# Side-chain changes in a minibinder against a RelE/ParE family toxin

Target, a type II toxin-antitoxin system RelE/ParE family toxin from the Rhizobium/Agrobacterium group: MKLRISPAAAAYIRAERAYLARLDKRAAASMIQQMRRTMEMLLQFPDAGKALEMPAGARRFSTAPYVLDYDVTDGILEILIIRHARQLDPNMVCDVEDSFEDD

Starting binder, a helical protein of 83 residues: SAEELLQKAGKAVGEASSKMDDKDAAILNNFFMAFLNNYKKMSIDQAKKLVSDYGGKISPENLQYFLGPAQLLLDFLEEYKKQ

Structure prediction before any mutation:
């Protein structure tokens, strides 16, 4: 399965990276890693997202603080829109990642 | 097989999240990501703790939907460690 990132999603990632880097370079790097890992996961598990009614065939995967809308058509996973979800609790991100990432 | 269990778990995450509000669906999604990023380094007891930690954040009415994919991932990890 091939990955495609829409112009809107790509622009969001660039803007978010630039914004975070002005505050903290590590936050920018962490966001990029989060996006990369999420897209790699969706390539392996395209059905992990919640099915959407609009647009038909689209799915949504929410990983705080971001929401990714995507679809899969003809072996292409396309990230349609990425946005910040103000309703997601920052505490939804468990610190298990900090406990296991470094061997 | 472990691979079949993991594929079932991914599909179950999507099905379960479709039955939840956006907040609880995000908790399930974050749990799935945390599991996938760390399972090679986790013991079964650590994975059970991860389930308990994230499950504790899920609303009581949606906990049943969270536990389905969570059990599939625990079953996957048991099978994965036998190999």
């Amino acid at each position: 399965m091939k990955l495609r990132i829409s112009p809107a999603a790509a622009a969001y990632i660039r803007a978010e990276r630039a914004y975070l880097a002005r505050l903290d370079k590590r936050a920018a790097a962490s966001m990029i890693q989060q996006m990369r890992r999420t897209m790699e996961m969706l390539l392996q598990f395209p059905d992990a997202g919640k099915a959407l009614e609009m647009p038909a065939g689209a799915r949504r995967f929410s990983t705080a603080p971001y929401v990714l809308d995507y679809d899969v058509t003809d072996g292409i996973l396309e990230i349609l829109i990425i946005r910040h979800a103000r309703q997601l609790d920052p505490n939804m991100v468990c610190d298990v990642e900090d406990s296991f990432e470094d061997d | 097989s472990a691979e079949e269990l993991l594929q079932k778990a991914g599909k179950a995450v999507g099905e379960a999240s479709s039955k939840m509000d956006d907040k609880d669906a995000a908790i399930l999604n974050n749990f799935f990501m945390a599991f996938l990023n760390n399972y090679k380094k986790m013991s079964i007891d650590q994975a059970k703790k991860l389930v308990s930690d994230y499950g504790g954040k899920i609303s009581p009415e949606n906990l049943q939907y969270f536990l389905g994919p969570a059990q599939l991932l625990l079953d996957f990890l048991e099978e994965y460690k036998k190999q």

The site on the target comprises helical residues including R37 and M41, a loop from F45 to A51, and a strand bearing F61 and S62. Binder helix 1 lies along the loop, helix 2 crosses the middle of the site, and helix 3 meets the target's C-terminal tail.

Binding has not been measured; every structure and effect here is a computed prediction. Each trial alters the baseline, the best design up to that point.

## Helices 1 and 2 across the site

Trial 1 changes G to L at position 10, N to Q at 29 and L to I at 36. Binder G10 grazes target F45, D47 and A48, and L36 rests on F45. N29 lies against target F61 and S62, hydrogen-bonding to the S62 backbone. The variant should bind far less tightly than the baseline. No reliable pose emerges, and the three changes cannot be judged separately.

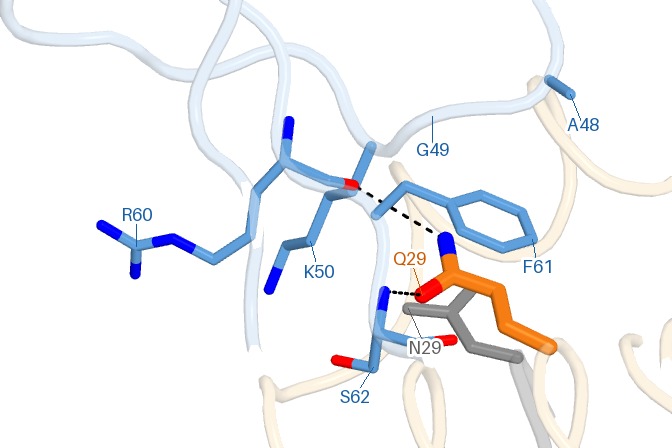
N to Q at position 29 near target F61 and S62, with the old side chain gray, the new one orange and target residues blue. Here and below, any dashes link polar atoms that lie close in one sampled model; the text follows the consensus of the predictions, so the two can differ.

Trial 2 changes G to L at position 14, where the binder's helix 1 makes a backbone-to-backbone hydrogen bond with target A48. Predicted binding is much weaker, and the binder's placement becomes uncertain. Glycine lets two backbones approach closely, so leucine probably crowds the target's loop.

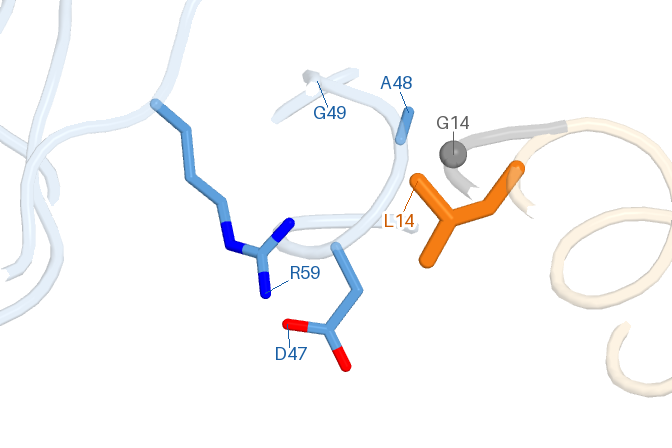
G to L at position 14, beside target D47, A48 and G49.

Trial 3 changes M to I at position 33. This helix 2 methionine lies against target R37, T38, M41 and F61. In prediction, the variant performs far worse than the baseline. Isoleucine reaches only M41 and F61. Binder A26 now touches target S62, but S18 loses its hydrogen bond to the target's A51 backbone. A short, branched side chain apparently cannot span the surface that flexible methionine covers.

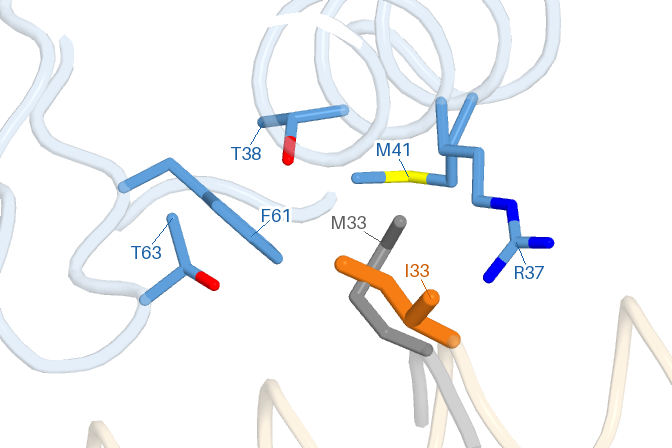
M to I at position 33, among target R37, T38, M41 and F61.

Trial 4 changes M to Q at position 20, F to Y at 32 and N to R at 37. The backbone of loop residue M20 hydrogen-bonds to target K50, F32 sits on target M41, F45 and A48, and N37 touches target R37. Computationally, the variant binds very unfavorably compared with the baseline. It has no dependable pose. Repulsion between the new arginine and target R37 is plausible, though untested alone.

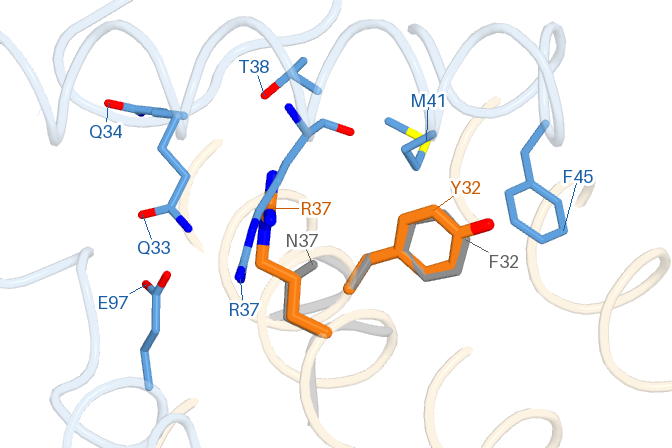
F to Y at position 32 and N to R at 37, laid onto the earlier pose near target R37, M41 and F45.

Trial 5 changes G to I at position 14, N to W at 29 and L to M at 50. Binder G14 and N29 bond to the backbones of target A48 and S62, while L50 in helix 3 touches target V96. The variant should bind less tightly than the baseline. The pose shifts: I14 meets target D47 and A48, W29 meets M41, A48 and F61, and M50 finds no lasting partner. Both hydrogen bonds disappear, as do the contacts of binder L6, Q7 and V13. The added bulk may displace helix 1.

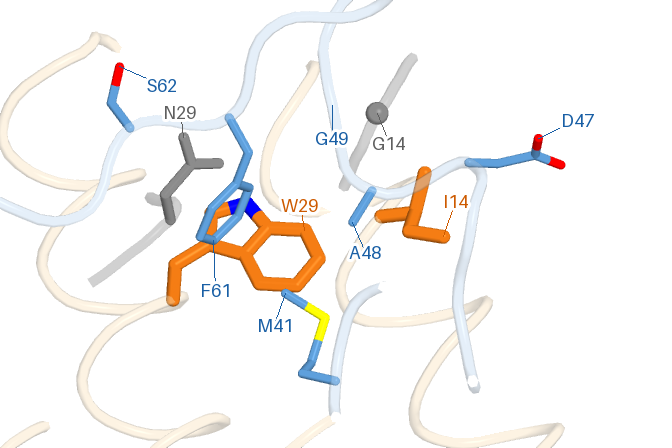
N to W at position 29 and G to I at 14, near target M41, D47, A48 and F61.

Trial 6 changes D to Y at position 22, where helix 2 forms a salt bridge with target K50. Binding is predicted to be much weaker. Tyrosine lies against target S62, A85 and Q87, while binder S18 and Y54 lose their hydrogen bonds to the target backbone. The new packing seems a poor substitute for the charge pair.

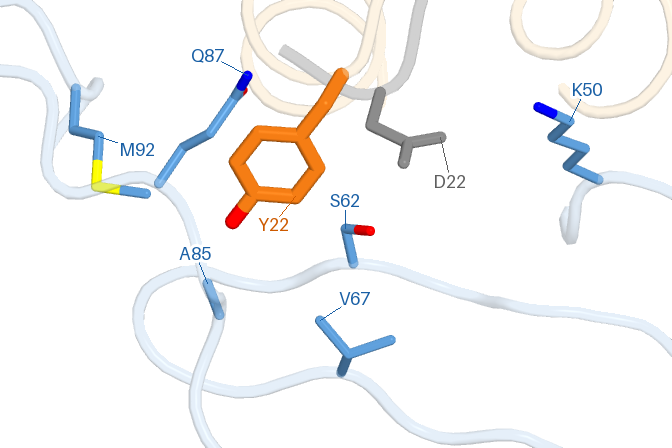
D to Y at position 22, near target K50, S62, A85 and Q87.

## The patch around target M41 and F45

Trial 7 changes F to I at position 32, replacing the binder ring that contacts target M41, F45 and A48. The modelled variant performs far worse than the baseline and has no well-defined position on the target. Isoleucine is also hydrophobic, so the ring's size and flat shape probably matter.

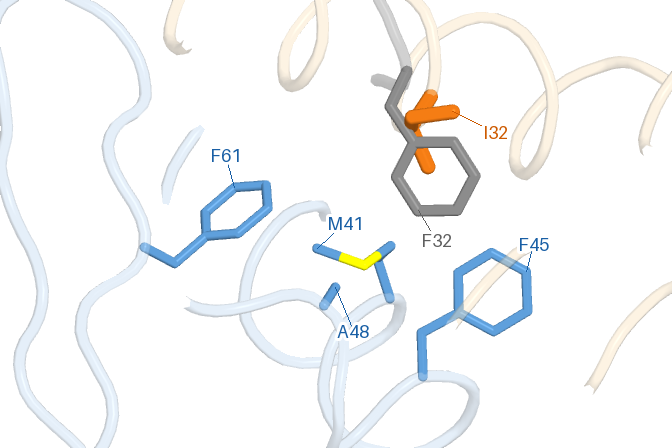
F to I at position 32, facing target M41, F45, A48 and F61.

Trial 8 changes F to N at position 32, over the same three target residues. Computed binding compares very unfavorably with the baseline, again without a trustworthy pose. A small polar amide likely covers this nonpolar patch poorly.

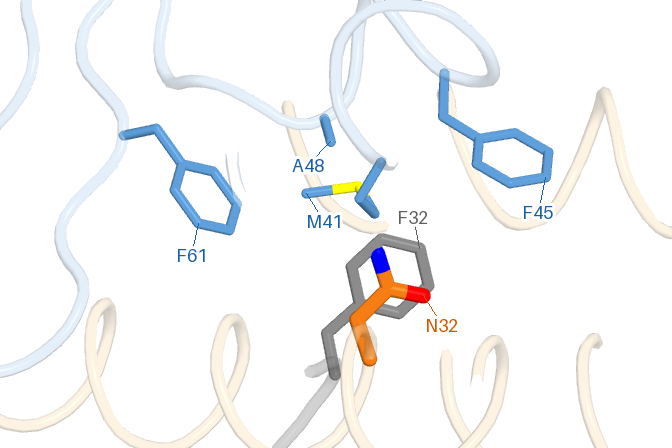
N in place of F at position 32, with target M41, F45, A48 and F61.

Trial 9 changes G to A at position 14, F to Y at 32 and N to R at 37. The original residues contact the target's A48 backbone, its M41 and F45 patch, and its R37, respectively. The variant should bind far less tightly than the baseline. Its pose is unresolved. Since the last two changes also occur in trial 4, the loss cannot be assigned to alanine.

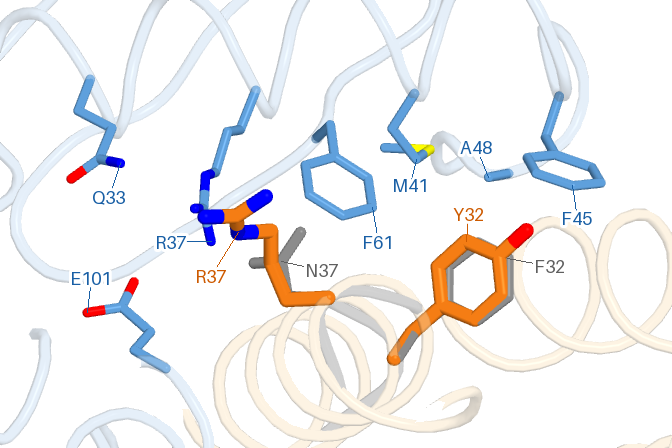
F to Y at position 32 and N to R at 37, superposed on the earlier pose beside target R37, M41, F45 and F61.

Trial 10 changes L to I at position 6, F to Y at 32 and L to N at 50. Binder L6 and F32 both touch target F45, and L50 touches V96. Predicted binding is weaker. I6 stays on F45, but Y32 leaves it, contacting target M41, A48 and F61. N50 has no stable contact, and binder Y54 loses its bond to the target's C94 backbone. Tyrosine can evidently be accommodated, though its own effect remains unknown.

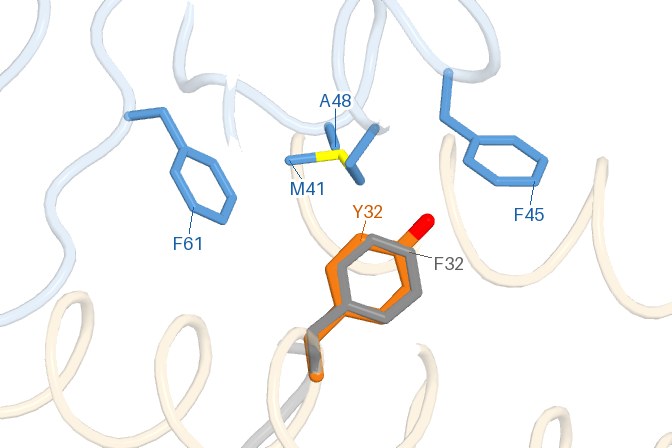
F to Y at position 32 near target M41, F45, A48 and F61, with the old binder laid onto the new pose.

## Helices 3 and 4 and the interface rim

Trial 11 changes S to D at position 52, a helix 3 position with no steady target contact. The variant is predicted to perform better than the baseline. Aspartate makes no lasting contact either, so the interface does not explain the gain. D52 is carried forward.

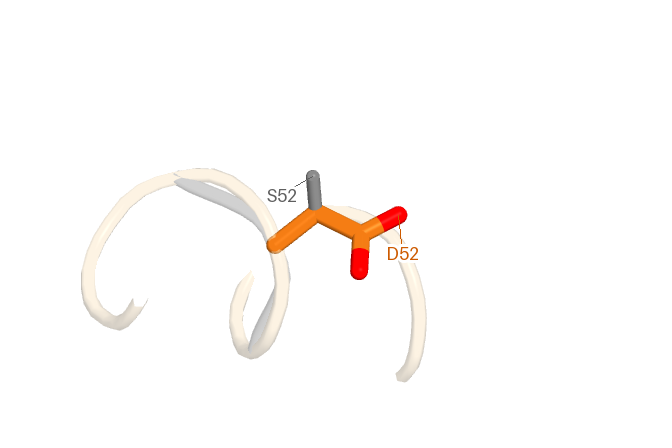
S to D at position 52, with no target residue close enough to draw.

Trial 12 changes A to L at position 34 in helix 2, where alanine has no regular partner on the target. Computationally, the variant binds comparably to the baseline. Leucine reaches target F100, but this contact with the tail seems to add little. The change is not kept.

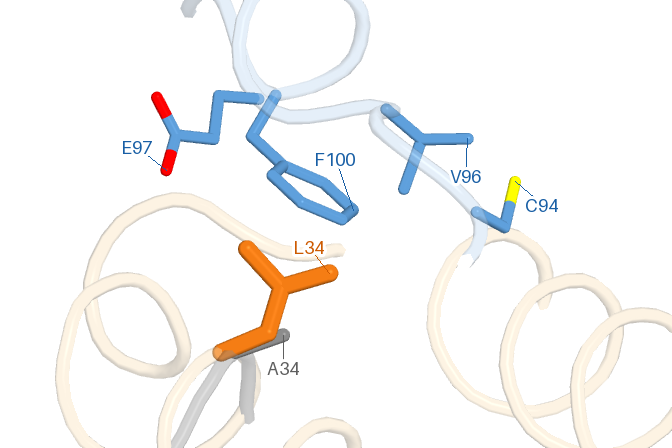
A to L at position 34, near target V96 and F100.

Trial 13 changes P to S at position 69 in helix 4, which makes no sustained contact with the target. The variant should bind more tightly than the baseline. Serine also stays clear, yet binder S17 now touches target K50, D22 adds a salt bridge to R60, and F32 reaches F61. Binder G14 loses its bond to target A48, and N37 leaves target R37. Removing a helical proline may let the binder settle differently. S69 joins the baseline.

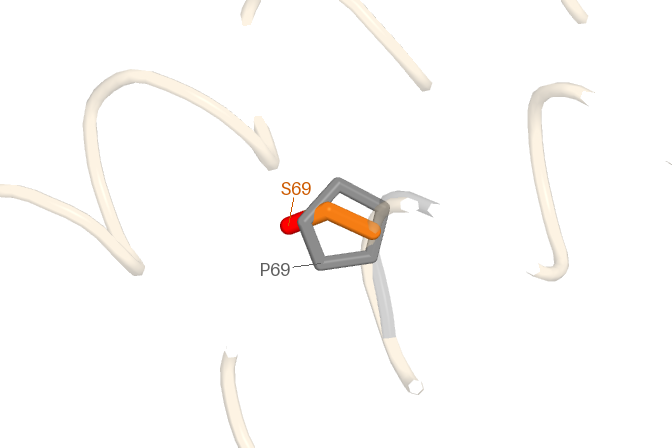
P to S at position 69, too far from the target for any of its residues to appear.

Trial 14 changes L to F at position 6, I to V at 27 and N to R at 29. Binder L6 touches target F45, I27 touches M92, and N29 holds F61 and S62. Binding is expected to be much weaker, and no convincing pose is found. Arginine may be too bulky or be repelled by target K50 and R60, but the other changes could also contribute.

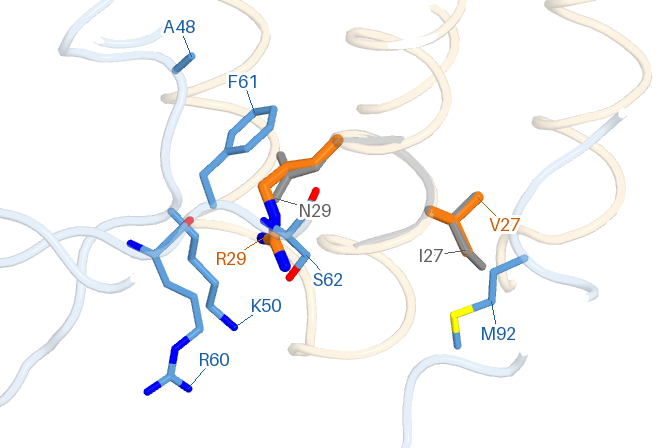
N to R at position 29 and I to V at 27, laid onto the earlier pose near target K50, R60, S62 and M92.

Trial 15 changes K to L at position 81, near the end of helix 4 and without a persistent target contact. The modelled variant performs on par with the baseline. Leucine gains no partner, consistent with a position outside the interface, and K81 stays.

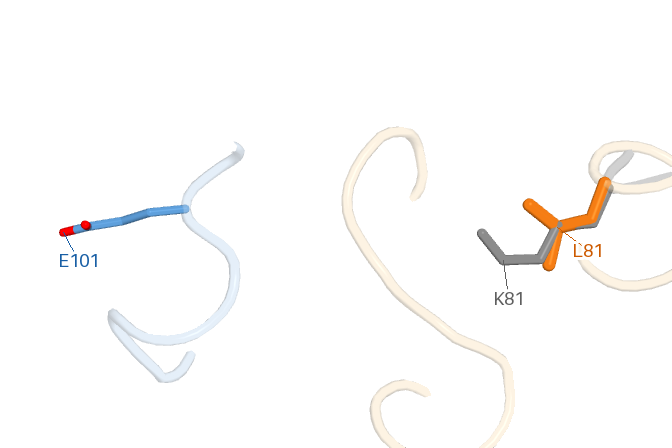
K to L at position 81, with target E101.

Trial 16 changes N to D at position 38, I to V at 58 and Y to R at 65. In the baseline, N38 of helix 2 touches target V96, while I58 in a loop and Y65 in helix 4 make no steady contact. Computed binding compares favorably with the baseline. None of the new residues holds the target, and binder L36 and Y54 stop packing against target F45 and C94. The contacts do not explain the gain, and all three changes are carried forward together.

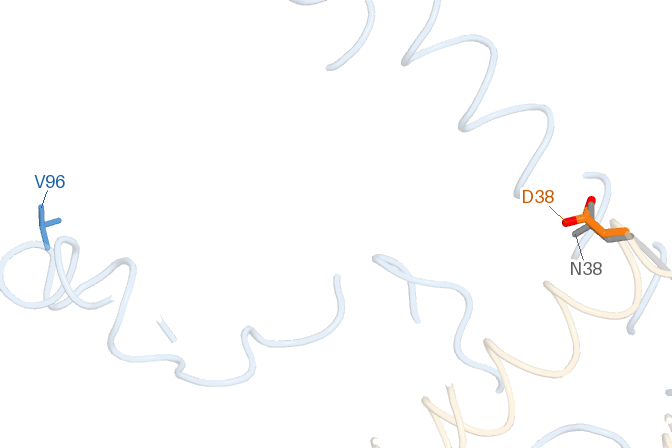
N to D at position 38, beside target V96.

## The surface around target K50

Trial 17 changes A to E at position 25, where helix 2 only brushes target K50. The variant should bind far less tightly than the baseline. Glutamate forms a salt bridge with K50 and a hydrogen bond with target S62, and binder Q7, K11 and L36 gain contacts. However, binder S17 and M20 lose K50, and S18 loses A51. The new charge pair probably disrupts an existing network around the lysine, and A25 stays.

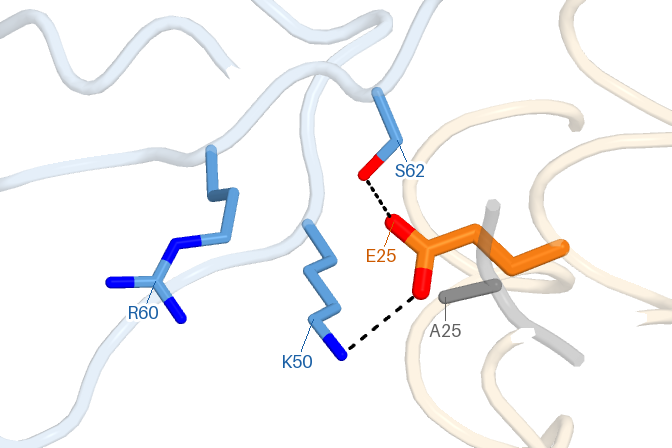
A to E at position 25, among target K50, R60 and S62.

## The interface as a whole

The best design, from trial 16, carries D38, D52, V58, R65 and S69. It has a confidently modelled interface and is predicted to bind far better than the starting binder, although none of these five residues steadily contacts the target.

Final binder: SAEELLQKAGKAVGEASSKMDDKDAAILNNFFMAFLNDYKKMSIDQAKKLVDDYGGKVSPENLQRFLGSAQLLLDFLEEYKKQ

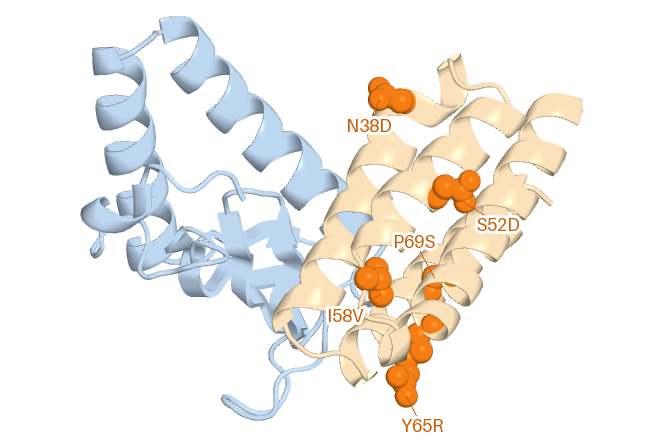
The final complex, with the target pale blue, the binder pale orange and side chains that differ from the start as orange spheres.

The predictions favor a hydrophobic center, with binder F32 on target M41, F45 and F61, and long, flexible M33 on R37, M41 and F61. Binder L6 and Q7 also cover F45. Beside this center they favor a polar network: acidic D22 pairs with target K50 and R60, S17 and the M20 backbone hold K50, and the small polar S18, N29 and N30 bond to the backbones of target A51, S62 and A64. Every larger replacement for N29 fares worse, though always alongside other changes.

The predictions disfavor bulk at binder position 14, smaller nonaromatic residues at 32, isoleucine at 33, loss of the acid at 22, and glutamate at 25. They favor preserving this core and exploring the positions around and behind it, since an added contact alone does not ensure better predicted binding.